The target was a bacterial protein containing a HicB-like antitoxin domain; the sequence used may cover just one domain of it.

Target sequence: MNYKIEIEQEEDGRYIAEIVELPGVLVYGNSQEEAILKVQALALRVLADQLEESELVENNLSLSFVTI

Its site combined strands bearing both glutamates and hydrophobic side chains with neighboring loops and a short stretch of helix. The binder was a nanobody, numbered here sequentially along its chain.

Starting nanobody: QVQLVESGGGVVQPGRSLRLSCAASGFLSDFDAIGWYRQAPGKQRELVARIRVRTGKINYADSVKGRFTISRDNSKNTMYLQMNSLKPEDTAVYYCAAQKVTDDGYVDVYWGQGTQVTVSS

Here is the predicted structure of the unmutated complex.
């Protein structure tokens, strides 16, 4: 599963990073690197919850994040 | 807390249009992102359209680009989804959502109860 990270700097100087495909996955950081790390961590927590709600069994789960 | 209420769903024929509304009890301008998601039976909830509040940046799912338009009216504290050229594949429960990054770094997501859109001949 390949997720796209969108990142930009807002007028107040903070960076916002988001994965628009996943509801609730957006974060602010004081640097681009911080925002990217935080958004990946949040995405993993959201995906974990979605997997627990699914009855599908996955033996090999592969995730990738690409900043665009 | 914040309440979101969708309206405007219904049963329509293919090719027709519907306009969904999402009224908020709090100010939409206080959120970091607002948008619409949908869920068809047996599927996961998916993005339809989303506005980043401060910049006005909009994202659409590829399946709706050119047919759906998201907008907002801050004076009415309401978000809209104009759905044109509806297809049976658009049949789903449509949810409005608002997202707020909290001081402790978590994200609060507020969901409406959903409005049914059914496209069938």
């Amino acid at each position: 599963m390949n997720y796209k990270i969108e990142i930009e700097q807002e007028e107040d100087g903070r960076y916002i990073a988001e994965i628009v495909e996943l509801p609730g996955v957006l974060v602010y950081g004081n640097s681009q690197e911080e925002a990217i790390l935080k958004v990946q961590a949040l995405a993993l927590r959201v995906l974990a919850d979605q997997l627990e709600e699914s009855e599908l069994v996955e033996n090999n789960l592969s995730l990738s994040f690409v900043t665009i | 807390q914040v309440q979101l209420v969708e309206s405007g769903g219904g049963v329509v024929q293919p090719g027709r249009s519907l306009r969904l509304s999402c009224a908020a009890s709090g100010f939409l301008s206080d959120f970091d992102a607002i948008g619409w998601y949908r869920q068809a039976p047996g599927k996961q909830r998916e993005l339809v359209a989303r506005i980043r509040v401060r910049t006005g940046k909009i994202n659409y799912a590829d399946s709706v680009k050119g047919r759906f338009t998201i907008s907002r009216d801050n004076s009415k504290n309401t978000m809209y989804l104009q759905m044109n050229s509806l297809k049976p594949e658009d049949t789903a429960v449509y949810y409005c959502a608002a997202q707020k990054v909290t001081d402790d770094g978590y994200v609060d997501v507020y969901w409406g109860q959903g409005t049914q859109v059914t496209v069938s001949s």

All structures and effects on binding were computed estimates, and none was checked by experiment. Each round made one swap in the best design so far.

## Round 1: Val101 to threonine

The CDR3 swap p.Val101Thr was predicted to be harmful and was set aside. Valine had rested against target Leu26 and Tyr28, whereas the variant could not be placed reliably, so its contacts offered no explanation.

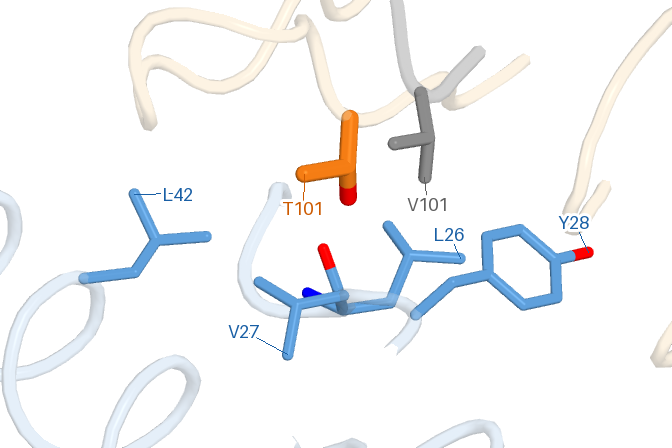
The p.Val101Thr variant is overlaid on the earlier pose, with the old side chain gray, the new one orange, and target Leu26, Val27, Tyr28 and Leu42 blue. The close-ups each come from a single predicted structure, whose polar contacts are dashed; the description keeps to bonds found in a majority of the models.

## Round 2: Arg54 to tryptophan

With p.Arg54Trp in CDR2, the nanobody underperformed in silico. Arginine had formed a salt bridge with target Glu10 and a hydrogen bond to target Tyr28, despite lying near the target's positive Arg14. No dependable complex emerged with tryptophan, perhaps because the charge pair was gone.

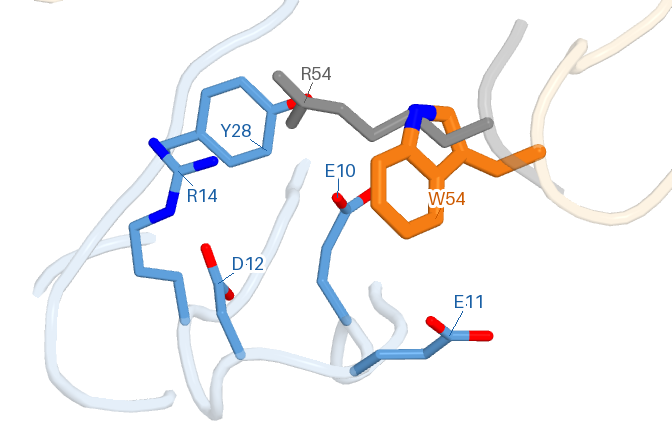
The swap p.Arg54Trp is shown with target Glu10, Arg14 and Tyr28.

## Round 3: Ala33 to leucine

The CDR1 variant p.Ala33Leu was predicted to bind more weakly. Alanine had made no lasting target contact, yet leucine left the binding arrangement uncertain. Crowding was possible, but no lost contact explained the result.

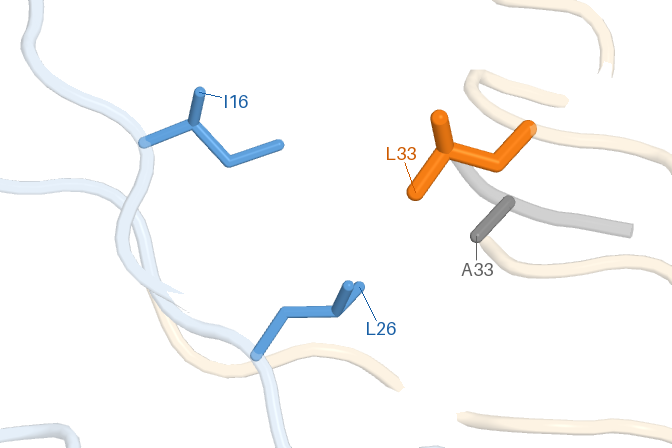
Target Ile16 and Leu26 are drawn with p.Ala33Leu.

## Round 4: Arg52 to tyrosine

In CDR2, p.Arg52Tyr was predicted to be very harmful. Arginine had paired with target Glu10 and Glu18 while lying against target Ile16. A neutral ring cannot replace those salt bridges, which may be why the variant had no convincing fit.

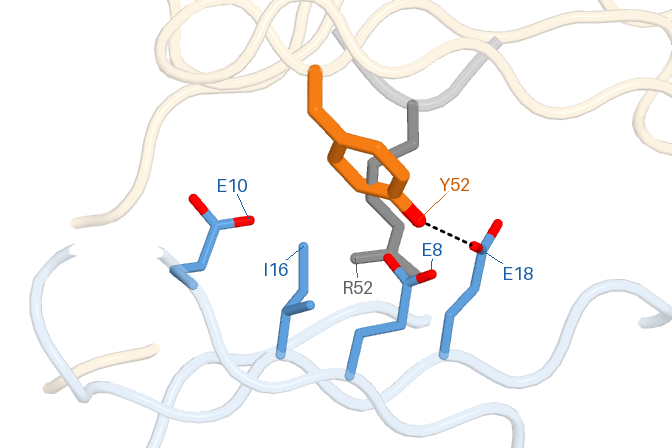
The swap p.Arg52Tyr appears with target Glu8, Glu10, Ile16 and Glu18.

## Round 5: Arg52 to glutamate

The charge reversal p.Arg52Glu greatly underperformed in silico. It put an acid where arginine had bridged target Glu10 and Glu18, probably turning attraction into repulsion, and the complex was no longer reliably modeled.

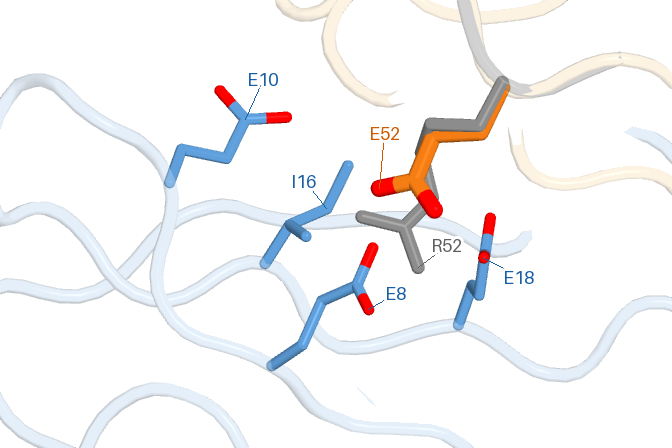
The p.Arg52Glu variant is superimposed on the earlier pose, beside target Glu8, Glu10, Ile16 and Glu18.

## Round 6: Val109 to asparagine

The CDR3 swap p.Val109Asn was predicted to be harmful, leaving the starting nanobody the best design so far. Valine had only grazed target Gly24, too little contact to explain why the variant's placement became doubtful.

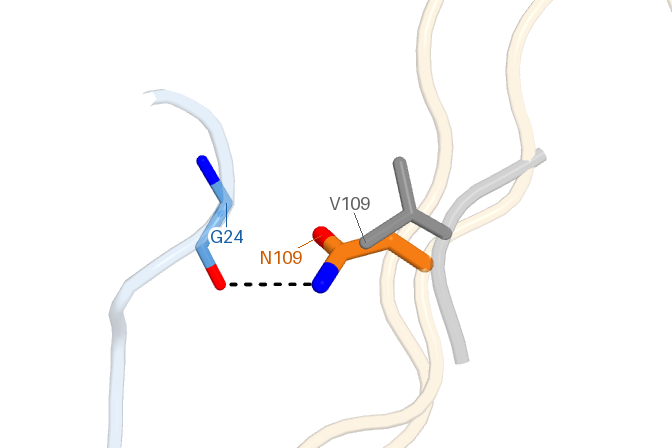
Target Gly24 is shown with p.Val109Asn.

## Round 7: Thr55 to serine

With p.Thr55Ser in CDR2, the nanobody outperformed its parent in silico, and the swap was carried forward. Serine kept the hydroxyl and shed a methyl group. Both residues merely brushed target Glu8, so the contacts left the gain unexplained.

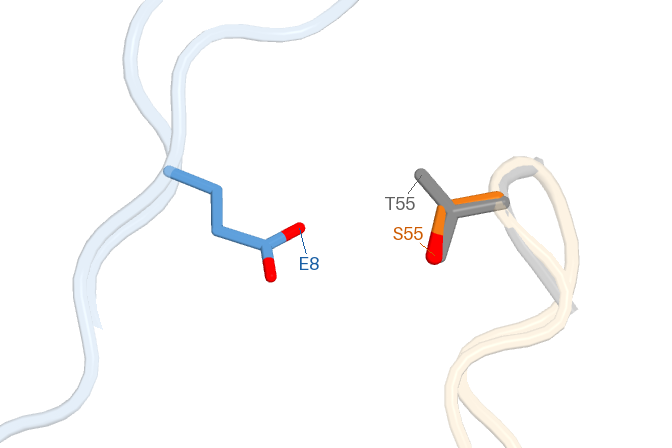
The swap p.Thr55Ser is drawn beside target Glu8.

## Round 8: Gln99 to glutamate

The CDR3 variant p.Gln99Glu was predicted to bind more tightly and became the best design so far. Glutamate, similar in shape to glutamine, kept the hydrogen bond to the target's Gly24 backbone and the packing against its Leu26, but lost contact with its Pro23. Elsewhere, binder Lys57 gained a salt bridge to target Glu18, so the benefit may have been partly indirect.

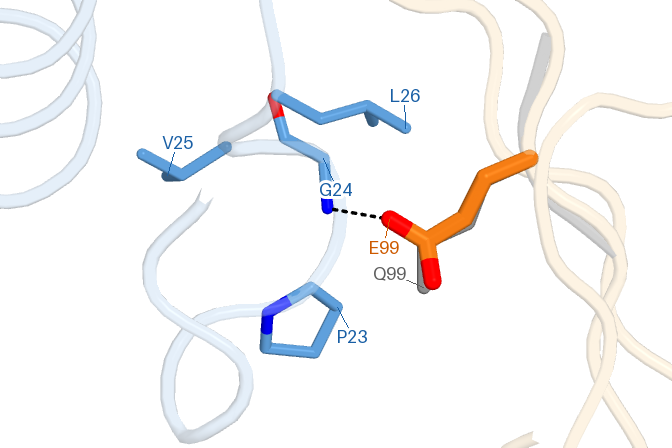
Target Pro23, Gly24, Val25 and Leu26 accompany p.Gln99Glu.

## Round 9: Arg52 to lysine

The swap p.Arg52Lys underperformed in silico. Arginine by now paired with target Glu8, Glu10 and Glu18; lysine kept the bridges to Glu8 and Glu18 but lost Glu10 and the packing against target Ile16. Binder Lys57 also lost its bridge to target Glu18, and binder Tyr106 its contact with target Arg45. Positive charge alone seemed insufficient, perhaps because arginine's broad guanidinium group could span more of this acidic patch.

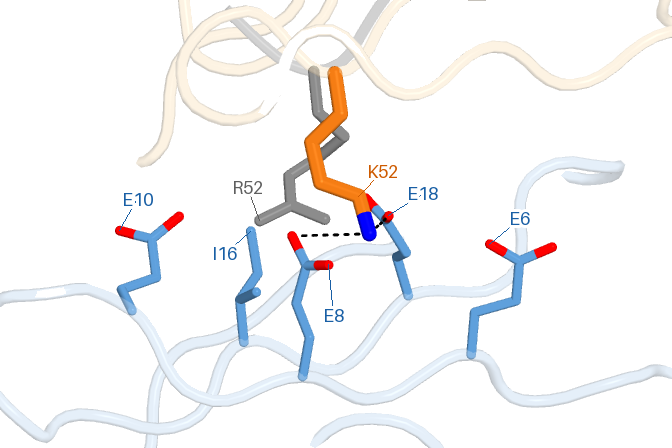
The swap p.Arg52Lys is shown with target Glu8, Glu10, Ile16 and Glu18.

## Round 10: Val101 to threonine

Made alongside binder Ser55 and Glu99, p.Val101Thr was predicted to be helpful and was retained. Threonine kept valine's contacts with target Leu26 and Tyr28 and added target Val27. Binder Glu99 settled against target Pro23 and Gly24, and binder Gly105 gained a backbone hydrogen bond to target Arg45. In exchange, binder Asp32 lost its hydrogen bond to target Tyr28, and binder Val107 left target Leu26. The contrast with round 1 suggested that this swap's value depended on the surrounding sequence.

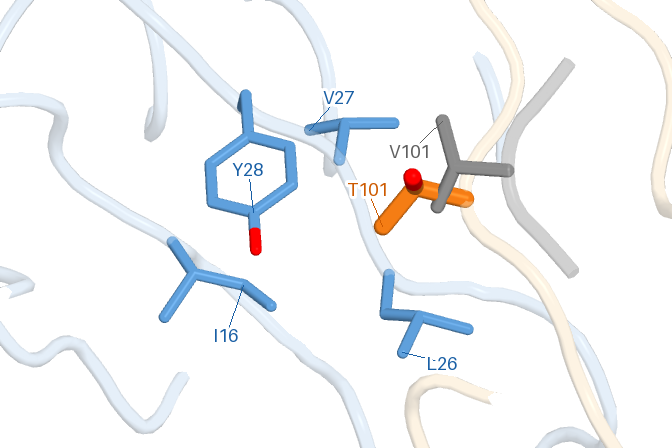
Target Ile16, Leu26, Val27 and Tyr28 appear with p.Val101Thr.

## Round 11: Glu99 to histidine

With p.Glu99His, the nanobody was predicted to bind far more weakly. Glutamate had fitted against target Pro23 and Gly24, hydrogen-bonding to the latter's backbone. Histidine gave no trustworthy arrangement, possibly because its ring suited this loop less well than flexible glutamine or glutamate.

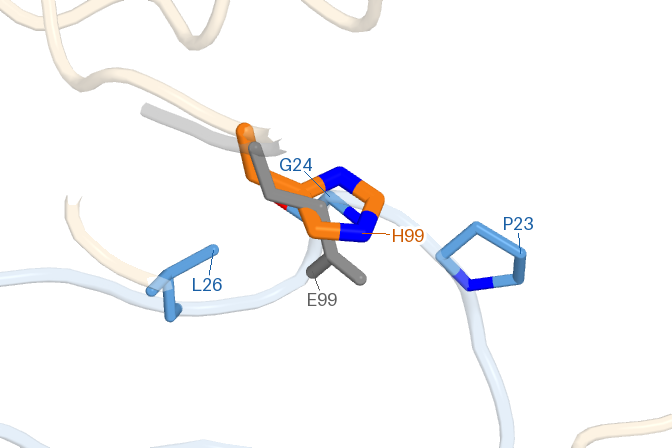
The p.Glu99His variant is overlaid on the earlier pose, with target Pro23, Gly24 and Leu26.

## Round 12: Gly105 to aspartate

In CDR3, p.Gly105Asp was predicted to be harmless but brought no clear gain, so glycine stayed. Aspartate offered target Arg45 packing and a salt bridge in place of glycine's backbone hydrogen bond. Binder Thr102 also met target Leu42 and binder Asp103 paired with target Lys38, while binder Val109 lost target Pro23. The cost of stripping water from the charges may have offset the new attractions.

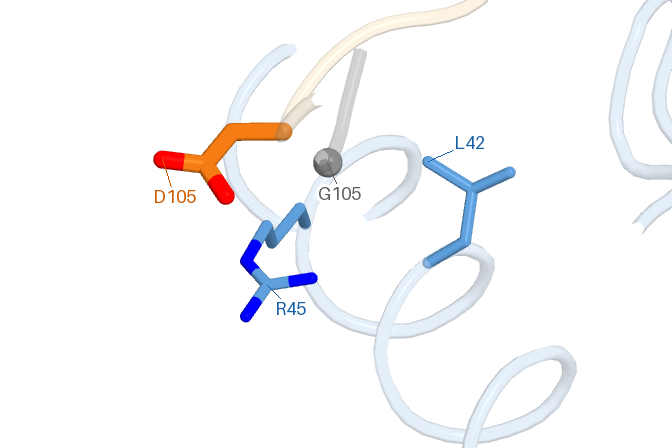
The swap p.Gly105Asp is drawn with target Leu42 and Arg45.

## Round 13: Arg50 to tyrosine

The CDR2 swap p.Arg50Tyr underperformed in silico by a wide margin. Arginine had formed a salt bridge with target Glu18 and leaned on target Val20. The variant had no reliable placement, plausibly for want of that charge pair.

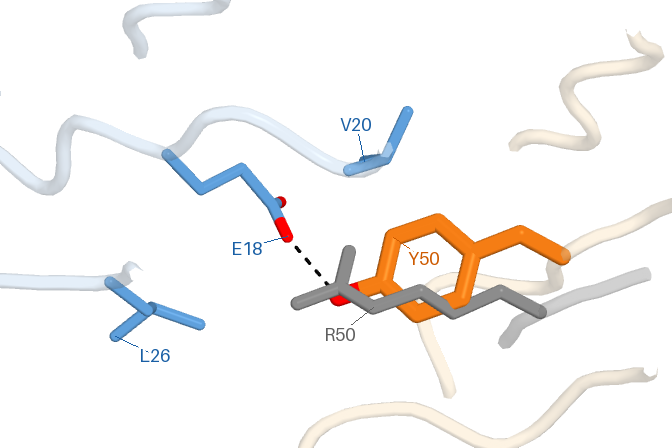
Target Glu18, Val20 and Leu26 are shown with p.Arg50Tyr.

## Round 14: Val107 to phenylalanine

The CDR3 variant p.Val107Phe was predicted to bind more weakly. Phenylalanine kept valine's contacts with target Gly24 and Leu42 and reached target Val46. Binder Asp32 also gained contact with target Leu26, and binder Thr101 hydrogen-bonded to that leucine's backbone. These additions did not explain the decline, though accommodating the ring may have strained the loop.

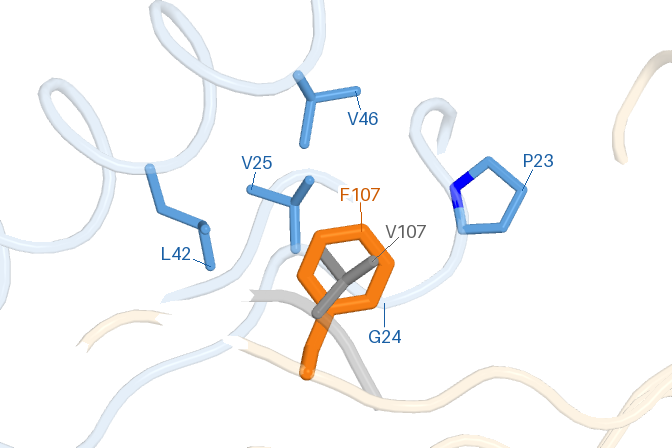
The swap p.Val107Phe appears with target Gly24, Leu42 and Val46.

## Round 15: Arg50 to tryptophan

The swap p.Arg50Trp was predicted to be severely harmful. Arginine's contacts with target Glu18 and Val20 gave way to an uncertain complex. As with tyrosine, aromatic bulk seemed a poor substitute for a flexible, positive side chain.

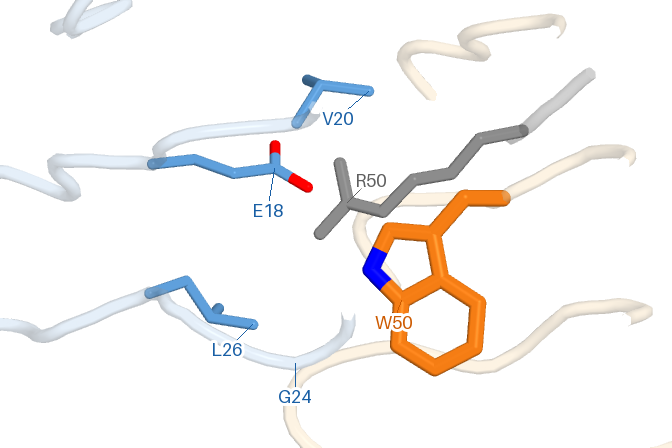
Target Glu18, Val20, Gly24 and Leu26 accompany p.Arg50Trp.

## Round 16: Arg54 to lysine

With p.Arg54Lys, the nanobody performed about equally in silico, and arginine was kept. Lysine preserved the salt bridge to target Glu10, although it lay near the like charge of target Arg14. Together with the tryptophan result, this suggested that charge mattered more here than exact shape.

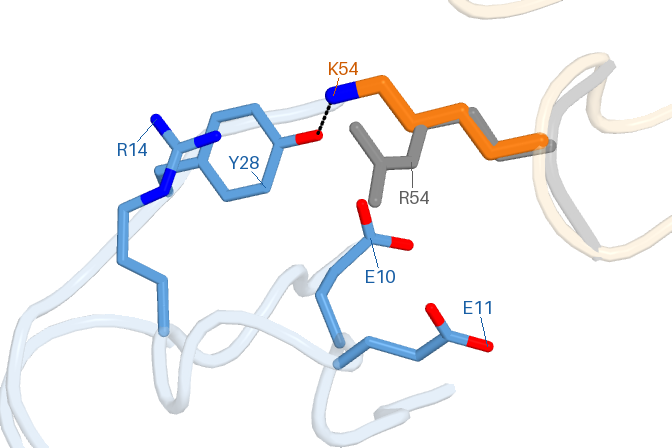
The swap p.Arg54Lys is shown with target Glu10, Glu11, Arg14 and Tyr28.

## Round 17: Tyr106 to glycine

The CDR3 swap p.Tyr106Gly underperformed in silico. Tyrosine had only skimmed target Leu42, and glycine made no persistent contact. Nearby, binder Gly105 lost its hydrogen bond to target Arg45, and binder Val107 traded target Leu42 for Leu26. Tyrosine may therefore have helped hold its neighbors in place.

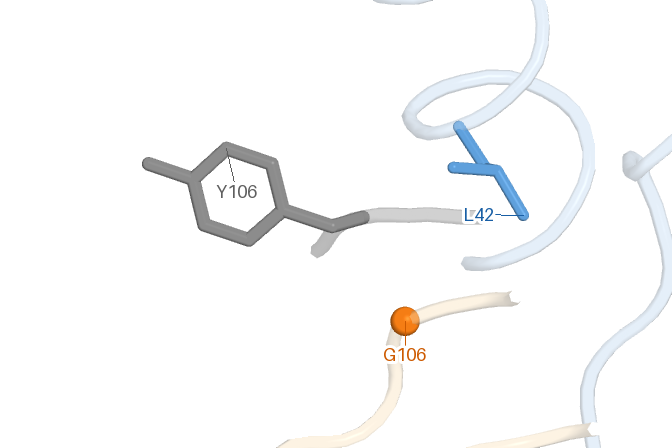
Target Leu42 is drawn with p.Tyr106Gly.

## The resulting design

The best design overall came from round 10 and carried p.Thr55Ser, p.Gln99Glu and p.Val101Thr. It far outperformed the starting nanobody in silico, with a confidently modeled interface.

Final nanobody: QVQLVESGGGVVQPGRSLRLSCAASGFLSDFDAIGWYRQAPGKQRELVARIRVRSGKINYADSVKGRFTISRDNSKNTMYLQMNSLKPEDTAVYYCAAEKTTDDGYVDVYWGQGTQVTVSS

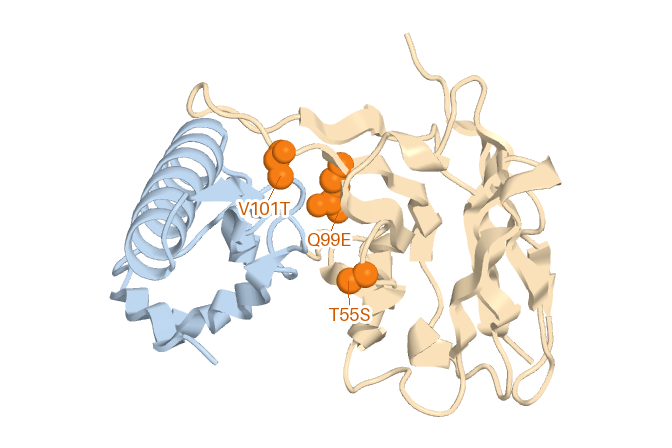
The whole complex shows the target in pale blue and the binder in pale orange, with side chains that differ from the start as orange spheres.

## What this target wanted from a binder

The predictions favored positive CDR2 side chains facing the target's acidic strands. Arginine was preferred at binder position 50, opposite target Glu18, and at 52, spanning target Glu8, Glu10 and Glu18. Either arginine or lysine served at 54, while binder Lys57 paired with target Glu6 and Glu18.

Elsewhere in the binder, they favored serine at 55, glutamate at 99 against the target's Pro23 and Gly24 and, with those two in place, threonine at 101 along target Leu26 to Tyr28. Valine was preferred at binder positions 107 and 109, and tyrosine at 106. The framework's Tyr37, Leu47 and Trp111 covered target Val20 and Pro23 but were never varied.

The predictions weighed most heavily against aromatic rings at binder positions 50 and 52, an acid at 52 and histidine at 99. They also disfavored extra bulk at 33, 54 and 107, and showed that additional contacts alone did not ensure tighter predicted binding.